A binder at this site on the holo-[acyl-carrier-protein] synthase of an Actinomycetes bacterium faces a surface of mixed chemistry. Helices present leucines and a phenylalanine among several arginines, with acidic residues and polar loops nearby. Covering the nonpolar groups means also accommodating charged ones, which are costly to strip of water. The binder here is a nanobody, mutated in steps that are each compared with the incumbent, the best design so far. All structures are models, and every effect on binding is a prediction drawn from them rather than a measurement.

Target sequence: MSQLPGVGIDLLEISRLEVALKRRPGLKLRLFDPGEIEFCERSRRPARQLATRFCAKEATIKALGLRSANMRDIVVCGGGMEPPRILLKGHAARVARDNGVSVSISLTHERGMAAAVAVTTRP

Starting nanobody: QVQLAETGGGLVQPGGARTLSCAASESIFKFPVMGWYRQAPGKPRELVAEINSYGDTVYGDSLKGRFTISRDNAANTVNLQMNNLAPEDTALYYCNAGIFTSREDTDYWGQGTQVTVSS

Folding the sequences together gives this model.
């Protein structure tokens, strides 16, 4: 029986991500799928939206017990009129498939902080 | 001490091929993601390719399948095979290794190696 952690949480100061994205020119494309960027940048202040999605990816990595992942292999879908969901690719998808789980997430932000939780679930 | 060193740049005729290599120190090679970026004069730096320790890859949208990234764990290198090169591929190519998490923000870049496709 596999011993996945099953739950992950991540907390991030939104300004840390915002400063890093300005300072590191390739970082946005490393961290986010183009569709995520397009969705988040519809906002006048996309940093909040990007930060919660970053937290969701980190929480997912923790829930699946991964040592590393391409952040673009963990994609947050929805979040507008629909609940946010996770789409997995690459090694993250293989781990989830091999363990018979999917990943559910919840995102939030308050003042200057973003947070997310990820939980593995059986279909 | 050199953390990342790019080699393999130079002048190339259109349609030609070239392999870039990024040698990394052992401590840097253990980072979860390494990659190649490029910057042409007057343009922002853009993603060319990334590879993680599991061998999963991500490519920039403008490459049209002409480039392949790979890892050589014995040599501690990350290599970029570039095929069918065109003048728009002329740029300074950078190796990158880095991490950004809730607790870490570390970024290493090489000095870059110039690839120039003659027009």
């Amino acid at each position: 029986m596999s011993q996945l952690p099953g739950v992950g949480i991540d907390l991030l100061e939104i300004s840390r991500l915002e400063v890093a994205l300005k300072r590191r020119p390739g970082l946005k494309l490393r961290l986010f799928d183009p569709g995520e960027i397009e969705f988040c940048e519809r906002s006048r202040r996309p940093a909040r939206q990007l930060a919660t999605r970053f937290c969701a990816k980190e929480a997912t990595i923790k829930a699946l017990g991964l040592r590393s992942a391409n952040m673009r292999d963990i994609v947050v879908c929805g979040g507008g009129m629909e609940p946010p969901r996770i789409l997995l690719k690459g090694h993250a998808a293989r781990v989830a498939r091999d363990n018979g789980v999917s990943v559910s997430i919840s995102l939030t932000h308050e003042r200057g902080m973003a947070a997310a939780v990820a939980v593995t679930t059986r279909p | 001490q050199v953390q990342l060193a790019e080699t393999g740049g130079g002048l190339v005729q259109p349609g030609g091929a070239r392999t870039l290599s990024c040698a990394a120190s052992e401590s840097i090679f253990k980072f979860p993601v390494m990659g190649w970026y490029r910057q042409a004069p007057g343009k922002p730096r853009e993603l060319v390719a990334e590879i993680n320790s599991y061998g999963d890859t991500v490519y920039g949208d403008s490459l049209k399948g002409r480039f392949t990234i790979s890892r050589d764990n014995a040599a501690n290198t990350v290599n970029l095979q570039m095929n069918n090169l065109a003048p728009e591929d002329t740029a300074l190519y950078y190796c990158n290794a880095g991490i950004f998490t809730s607790r870490e923000d570390t970024d290493y870049w090489g000095q870059g190696t110039q690839v120039t496709v003659s027009s």

Residues are numbered sequentially along each chain, without an antibody numbering scheme, and mutations always refer to the binder.

The first step is E50R/N52T, in CDR2, where Glu50 forms a salt bridge with the target's Arg30 and Asn52 rests against its Asn70. The pair is predicted to weaken binding. No reliable pose emerges, plausibly because an arginine now faces an arginine, although the threonine may contribute.

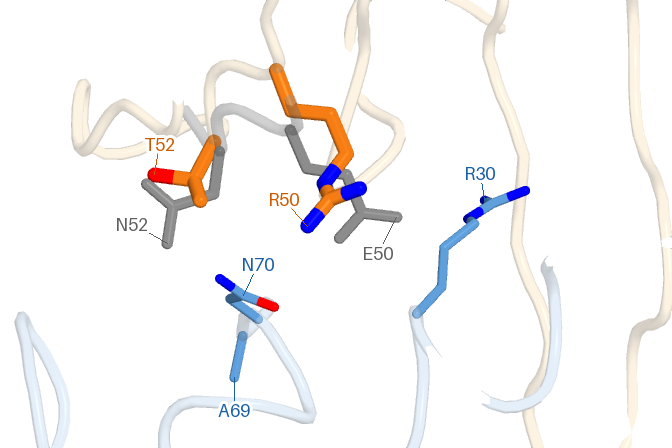
E50R/N52T near the target's Arg30, Ala69 and Asn70, with old side chains in gray, new ones in orange and target residues in blue. Dashes in these pictures mark polar contacts in a single prediction; some don't hold up in repeat predictions, and the text doesn't count them.

In Y59Q/D105E, Tyr59 of CDR2 only grazes the target's Arg72, while Asp105 of CDR3 pairs with its Arg23 and Arg24. As far as modeled binding goes, the change is neutral, and the starting design stays. Gln59 finds no lasting partner, Glu105 pairs with the target's Arg16 instead, and the pose shifts. One set of charge interactions seems to replace another of similar worth.

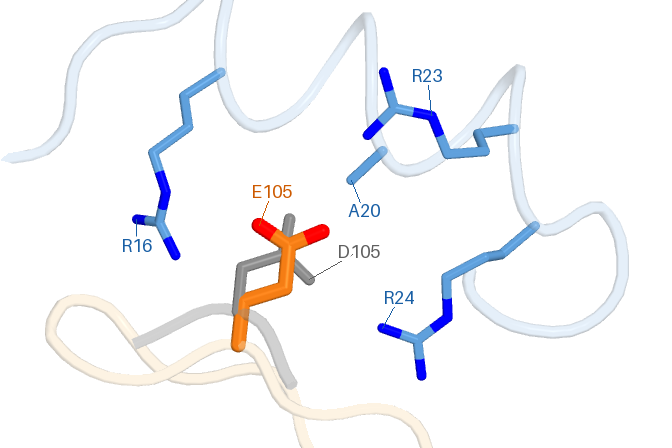
D105E with the target's Arg16, Ala20, Arg23 and Arg24.

V58A/G98E alters CDR2's Val58, which lies against the target's Asn70 and Arg72, and CDR3's Gly98, which brushes its Arg24 and Arg30. This variant probably binds far more loosely than the incumbent. The complex cannot be modeled with confidence. Lost packing at 58 and crowding at 98 are both possible causes.

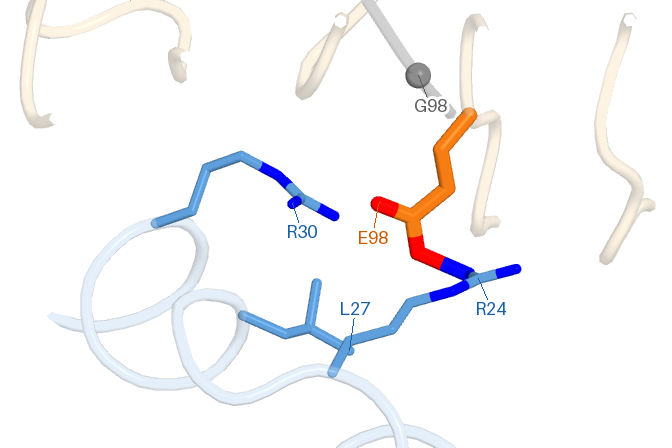
G98E with the target's Arg24, Leu27 and Arg30.

Next is S53T/F100I. Ser53 hydrogen-bonds to the target's Ser68, and Phe100 of CDR3 sits in a largely nonpolar pocket formed by the target's Leu12, Arg16, Leu17, Ala20, Leu27, Leu31 and Phe54. The result is a large predicted loss for binding, with no dependable pose. A smaller, branched isoleucine probably cannot fill the space as the ring does, though S53T is not tested separately.

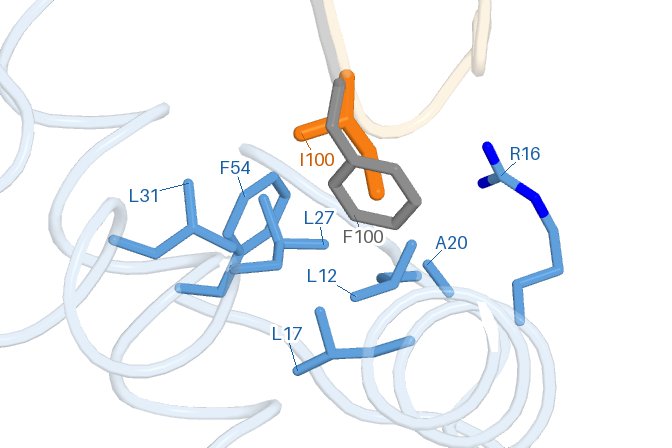
F100I amid the target's Leu12, Arg16, Leu17, Ala20, Leu27, Leu31 and Phe54.

In V33Y/Y54F, Val33 of CDR1 barely reaches the target's Arg30, Ala69 and Asn70. Tyr54 of CDR2 contacts the target's Ser68 and His91 and hydrogen-bonds to its Arg67 backbone. The pair improves predicted binding and becomes the incumbent. Tyr33 lies against the target's Arg30 and bonds to its Met71 backbone, while Phe54 settles on its Ala69. The larger residue at 33 plausibly fills vacant space, but the credit cannot be divided.

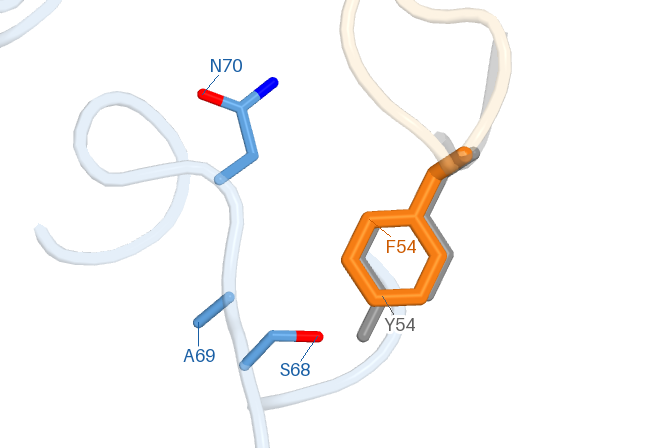
Y54F by the target's Ser68, Ala69 and Asn70, with the old binder laid onto the new pose.

F54Q/T106W replaces that ring on the target's Ala69, along with CDR3's Thr106, which only skims the target's Arg24. For binding, the modeled effect is detrimental. Trp106 bonds to Arg24 through a backbone group, but Gln54 hardly touches the target's loop. A flexible amide is probably a poor substitute for a flat, nonpolar face.

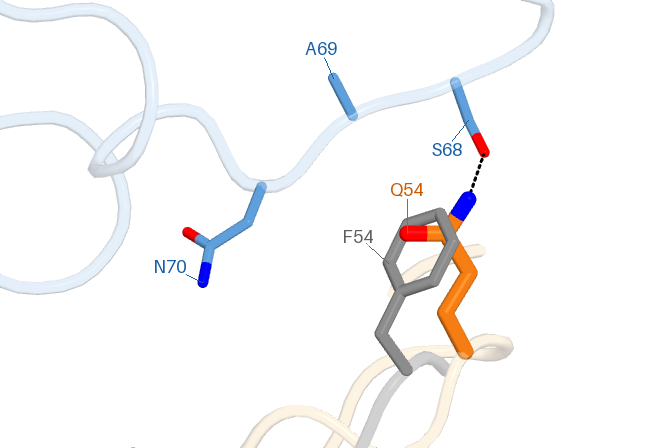
F54Q with the target's Ser68, Ala69 and Asn70.

E50R/F54I changes the glutamate paired with the target's Arg30 and the phenylalanine on its Ala69. Binding is probably much looser than the incumbent's, and no trustworthy pose is found. This second result with Arg50 fits repulsion from the target's Arg30, here perhaps compounded by loss of the ring.

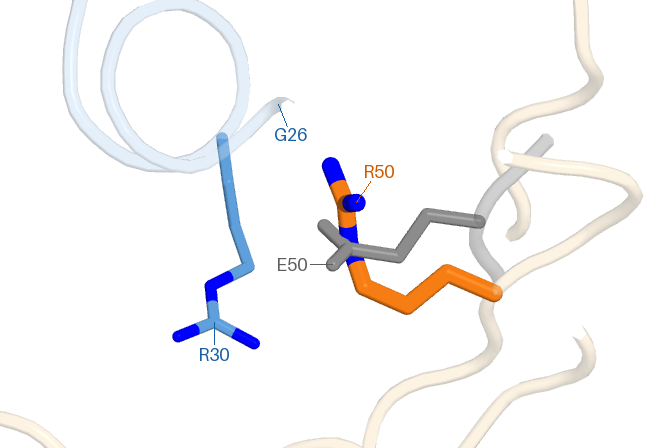
E50R with the target's Gly26 and Arg30.

In V58A/S102E, Val58 now rests on the target's Leu29, while Ser102 of CDR3 hydrogen-bonds to its Asp10 and makes backbone bonds with its Arg16 and Glu58. The combination is a predicted loss for binding. Ala58 falls out of steady contact. Glu102 gains a salt bridge to the target's Lys62 but presses against its Asp10, so repulsion and lost packing may together outweigh the new pairing.

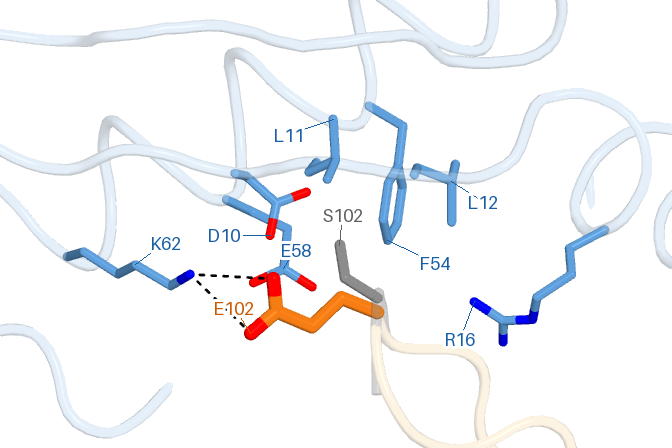
S102E with the target's Asp10, Arg16, Glu58 and Lys62 among its neighbors.

Y33F/S102M removes hydroxyls from Tyr33, bonded to the target's Met71 backbone, and from Ser102, bonded to its Asp10. These mutations are expected to weaken binding. The pose is too uncertain to interpret, but neither new side chain could supply the hydrogen bond of its predecessor.

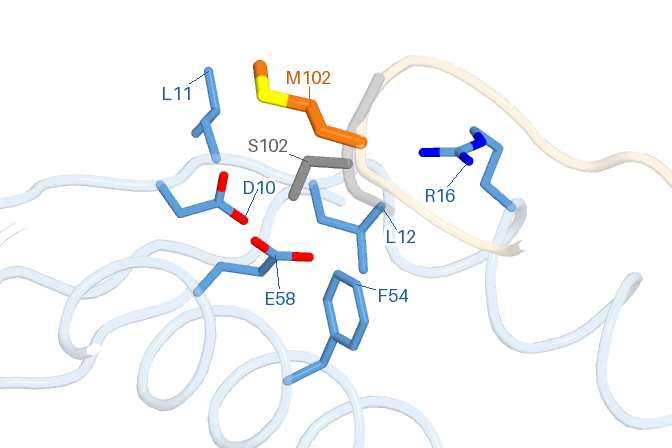
S102M near the target's Asp10, Leu12, Arg16 and Glu58.

E50S/T106S shortens Glu50, still paired with the target's Arg30, and Thr106, at the edge of its Arg24. Where modeled binding is concerned, this is strongly beneficial, and the variant becomes the incumbent. Ser50 hydrogen-bonds to Arg30, while Ser106 remains peripheral. The binder's Tyr33 gains the target's Leu31 and Arg30 backbone, and its framework Tyr37 bonds to the target's Pro25 backbone. A small neutral residue at 50 may allow closer seating with less desolvation, worth more than the salt bridge, though T106S could share the credit.

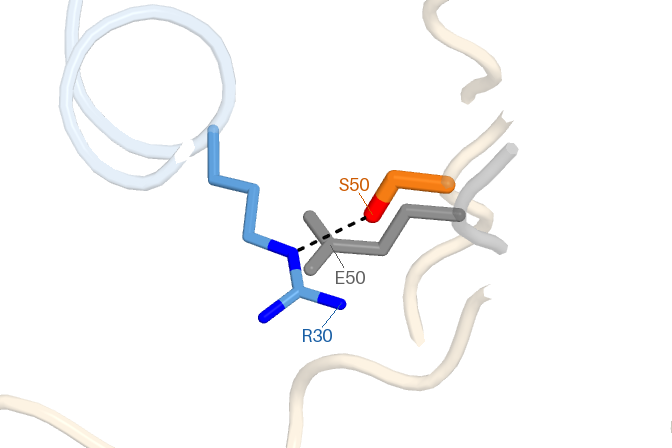
E50S with the target's Arg30.

S50K/S102T alters the serines bonded to the target's Arg30 and Asp10, respectively. The variant is probably far looser than the incumbent and lacks a credible pose. Lysine brings bulk and positive charge toward Arg30, the likelier problem, although threonine's extra methyl may also fit poorly.

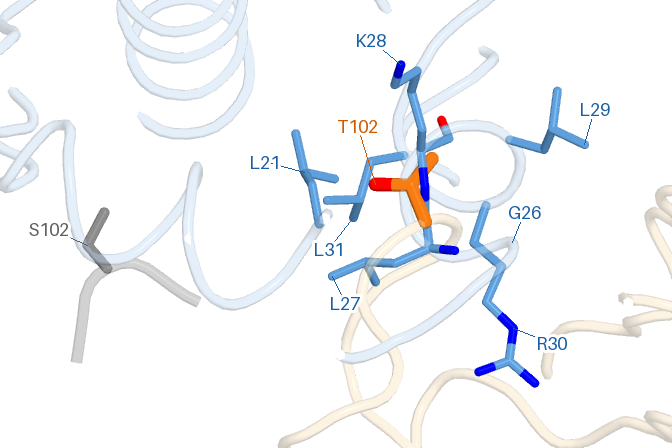
S102T with the target's Leu21 and Gly26 through Leu31, the variant laid onto the earlier design's pose.

In K30R/G98D, the binder's Lys30 in CDR1 has no persistent partner, and Gly98 lightly touches the target's Arg24. The step is a large loss for computed binding. The new arginine also makes no steady contact, whereas Asp98 forms salt bridges with the target's Arg24 and Arg30. However, Ser50 loses its bond to the target's Arg30 and Tyr33 leaves its Leu31, suggesting that the aspartate disrupts a better arrangement.

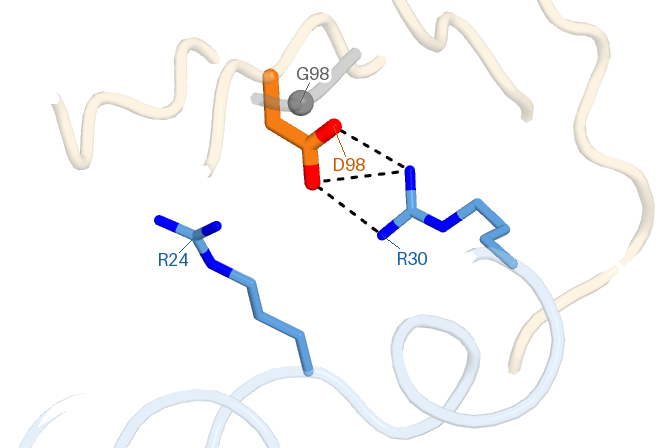
G98D with the target's Arg24 and Arg30.

G98D/D105E changes the same glycine, beside the target's Arg24, and the aspartate paired with its Arg23 and Arg24. It is predicted to weaken binding greatly. Asp98 again bridges the target's Arg24 and Arg30, and Glu105 pairs with its Arg16 and Arg24. The same Ser50 and Tyr33 contacts disappear, which points toward Asp98, the mutation shared with the preceding step.

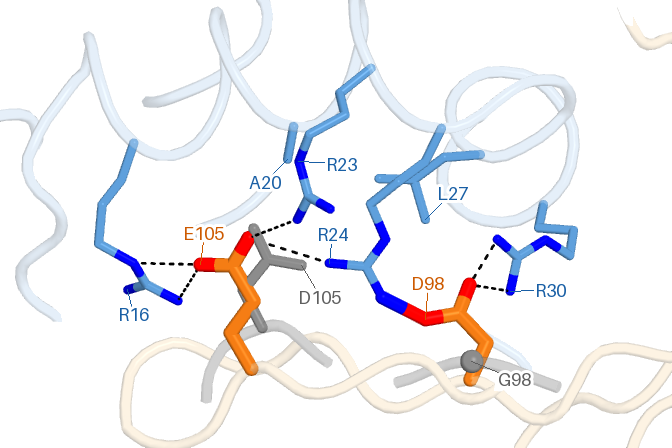
G98D/D105E with the target's Arg16, Arg23, Arg24 and Arg30 among the nearby residues.

S102D/E104L replaces the serine bonded to the target's Asp10 and a CDR3 glutamate that just reaches its Arg16. The expected effect on binding is severely detrimental, and no pose is well supported. Asp102 would set one carboxylate against another, while Leu104 removes negative charge near an arginine.

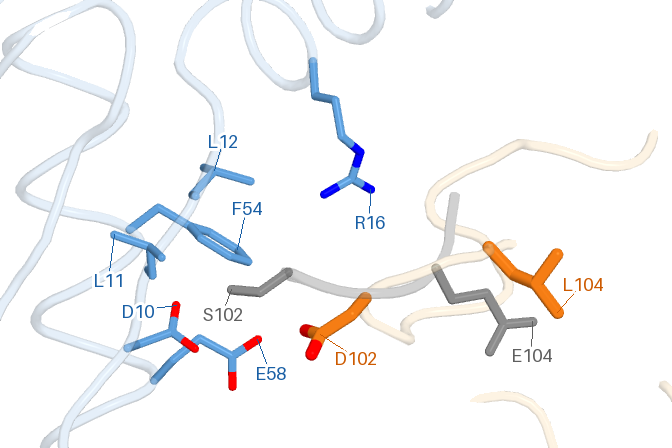
S102D/E104L near the target's Asp10, Arg16 and Glu58, the variant laid onto the earlier design's pose.

S102R/D107K changes that serine by the target's Asp10 together with CDR3's Asp107, which pairs with the target's Arg23 and Arg24. Binding is probably far weaker than the incumbent's, and the binder's placement is unresolved. Lys107 would turn attraction into repulsion, and Arg102, despite complementing Asp10, may be too large.

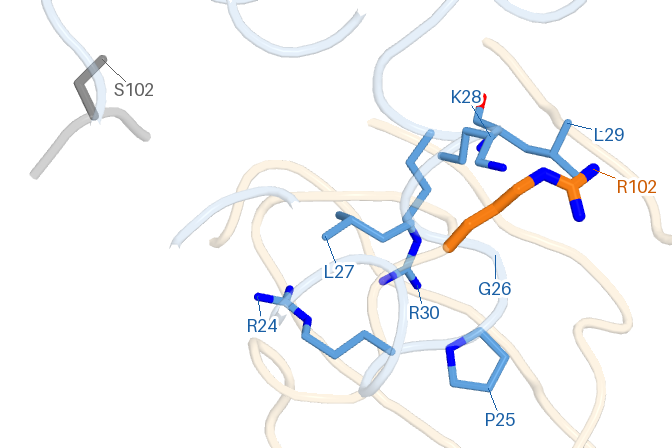
S102R with the target's Arg24 through Arg30, the variant laid onto the earlier design's pose.

In V58I/D105E, Val58 contacts the target's Leu29 and Arg72, and Asp105 pairs with its Arg23 and Arg24. The change is a predicted gain for binding and is carried forward. Ile58 extends its packing to the target's Arg30, Glu105 bridges its Arg16 and Arg24, and Phe100 picks up its Leu31. Since D105E brought no gain in earlier combinations, the larger isoleucine is the likelier source, though it is not isolated.

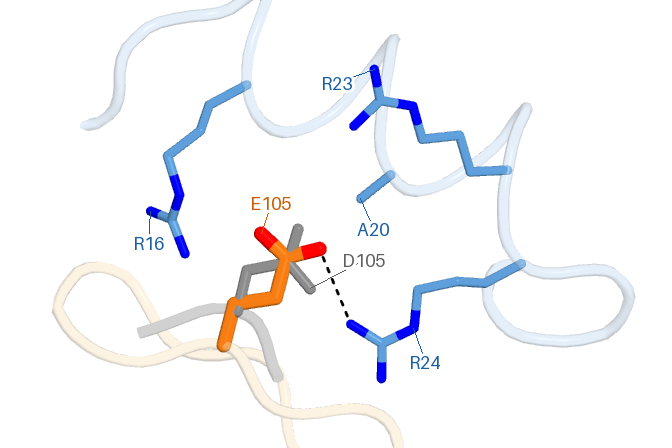
D105E beside the target's Arg16, Ala20, Arg23 and Arg24.

F54Y/D107E modifies the binder's Phe54, now spread over the target's Ser68, Ala69 and Asn70, and Asp107, paired with its Arg24. The pair weakens modeled binding. Glu107 keeps the salt bridge, but Tyr54 trades the loop packing for a bond to the target's Ser68 backbone and contact with its His91. Phe100 also loses the target's Leu31. The hydroxyl may draw the ring from a better position.

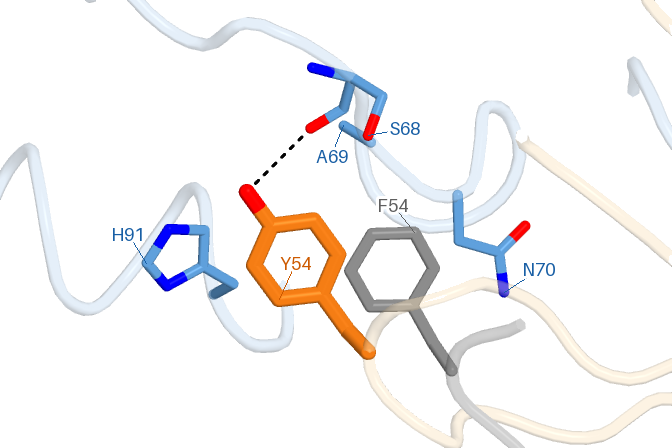
F54Y with the target's Ser68, Ala69, Asn70 and His91.

S50E/G98D replaces the serine bonded to the target's Arg30 and the glycine beside its Arg24. In the predictions, this is highly detrimental to binding. Both acids pair with Arg30, and Asp98 also with Arg24, yet the binder's Asn96 loses its bond to Arg30 and its Asn52 the bond to the target's Asn70. Crowding carboxylates around one arginine appears to cost more than it returns.

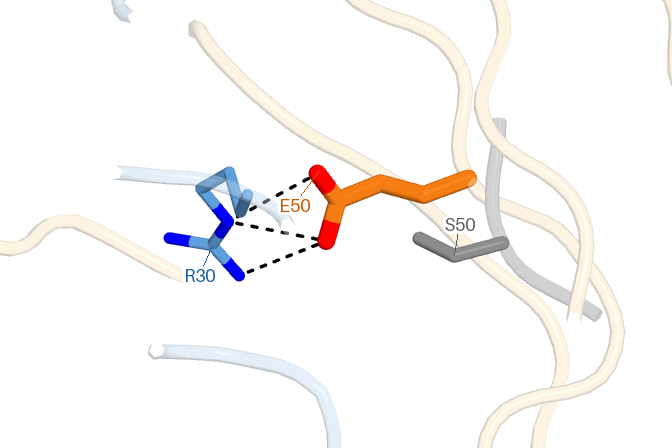
S50E beside the target's Arg30.

The best design overall carries V33Y/E50S/Y54F/V58I/D105E/T106S. It is predicted to bind far better than the start, and its interface is modeled with confidence.

Final nanobody: QVQLAETGGGLVQPGGARTLSCAASESIFKFPYMGWYRQAPGKPRELVASINSFGDTIYGDSLKGRFTISRDNAANTVNLQMNNLAPEDTALYYCNAGIFTSREESDYWGQGTQVTVSS

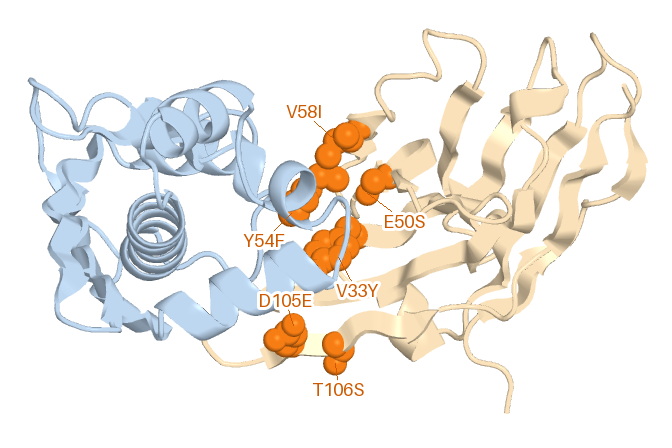
The final complex, with the target in pale blue, the binder in pale orange and side chains that differ from the start as orange spheres.

Because mutations came in pairs, the preferences at single positions remain inferences. The predictions favor an aromatic anchor at binder position 100 in the target's leucine-rich pocket, and phenylalanine at 54 against its Ser68–Asn70 loop. Around the target's Arg30, they favor packing from Tyr33 and Ile58, neutral hydrogen bonds from Ser50 and Asn96, and glycine at 98. A small hydroxyl, Ser102, suits the target's Asp10, while acids belong at 105 and 107, facing its Arg16 and Arg24.

The predictions disfavor positive charge at 50 or 107, acids at 98, alanine at 58, and every replacement tried for Ser102. On this arginine-rich surface, they reward close fit more consistently than added salt bridges.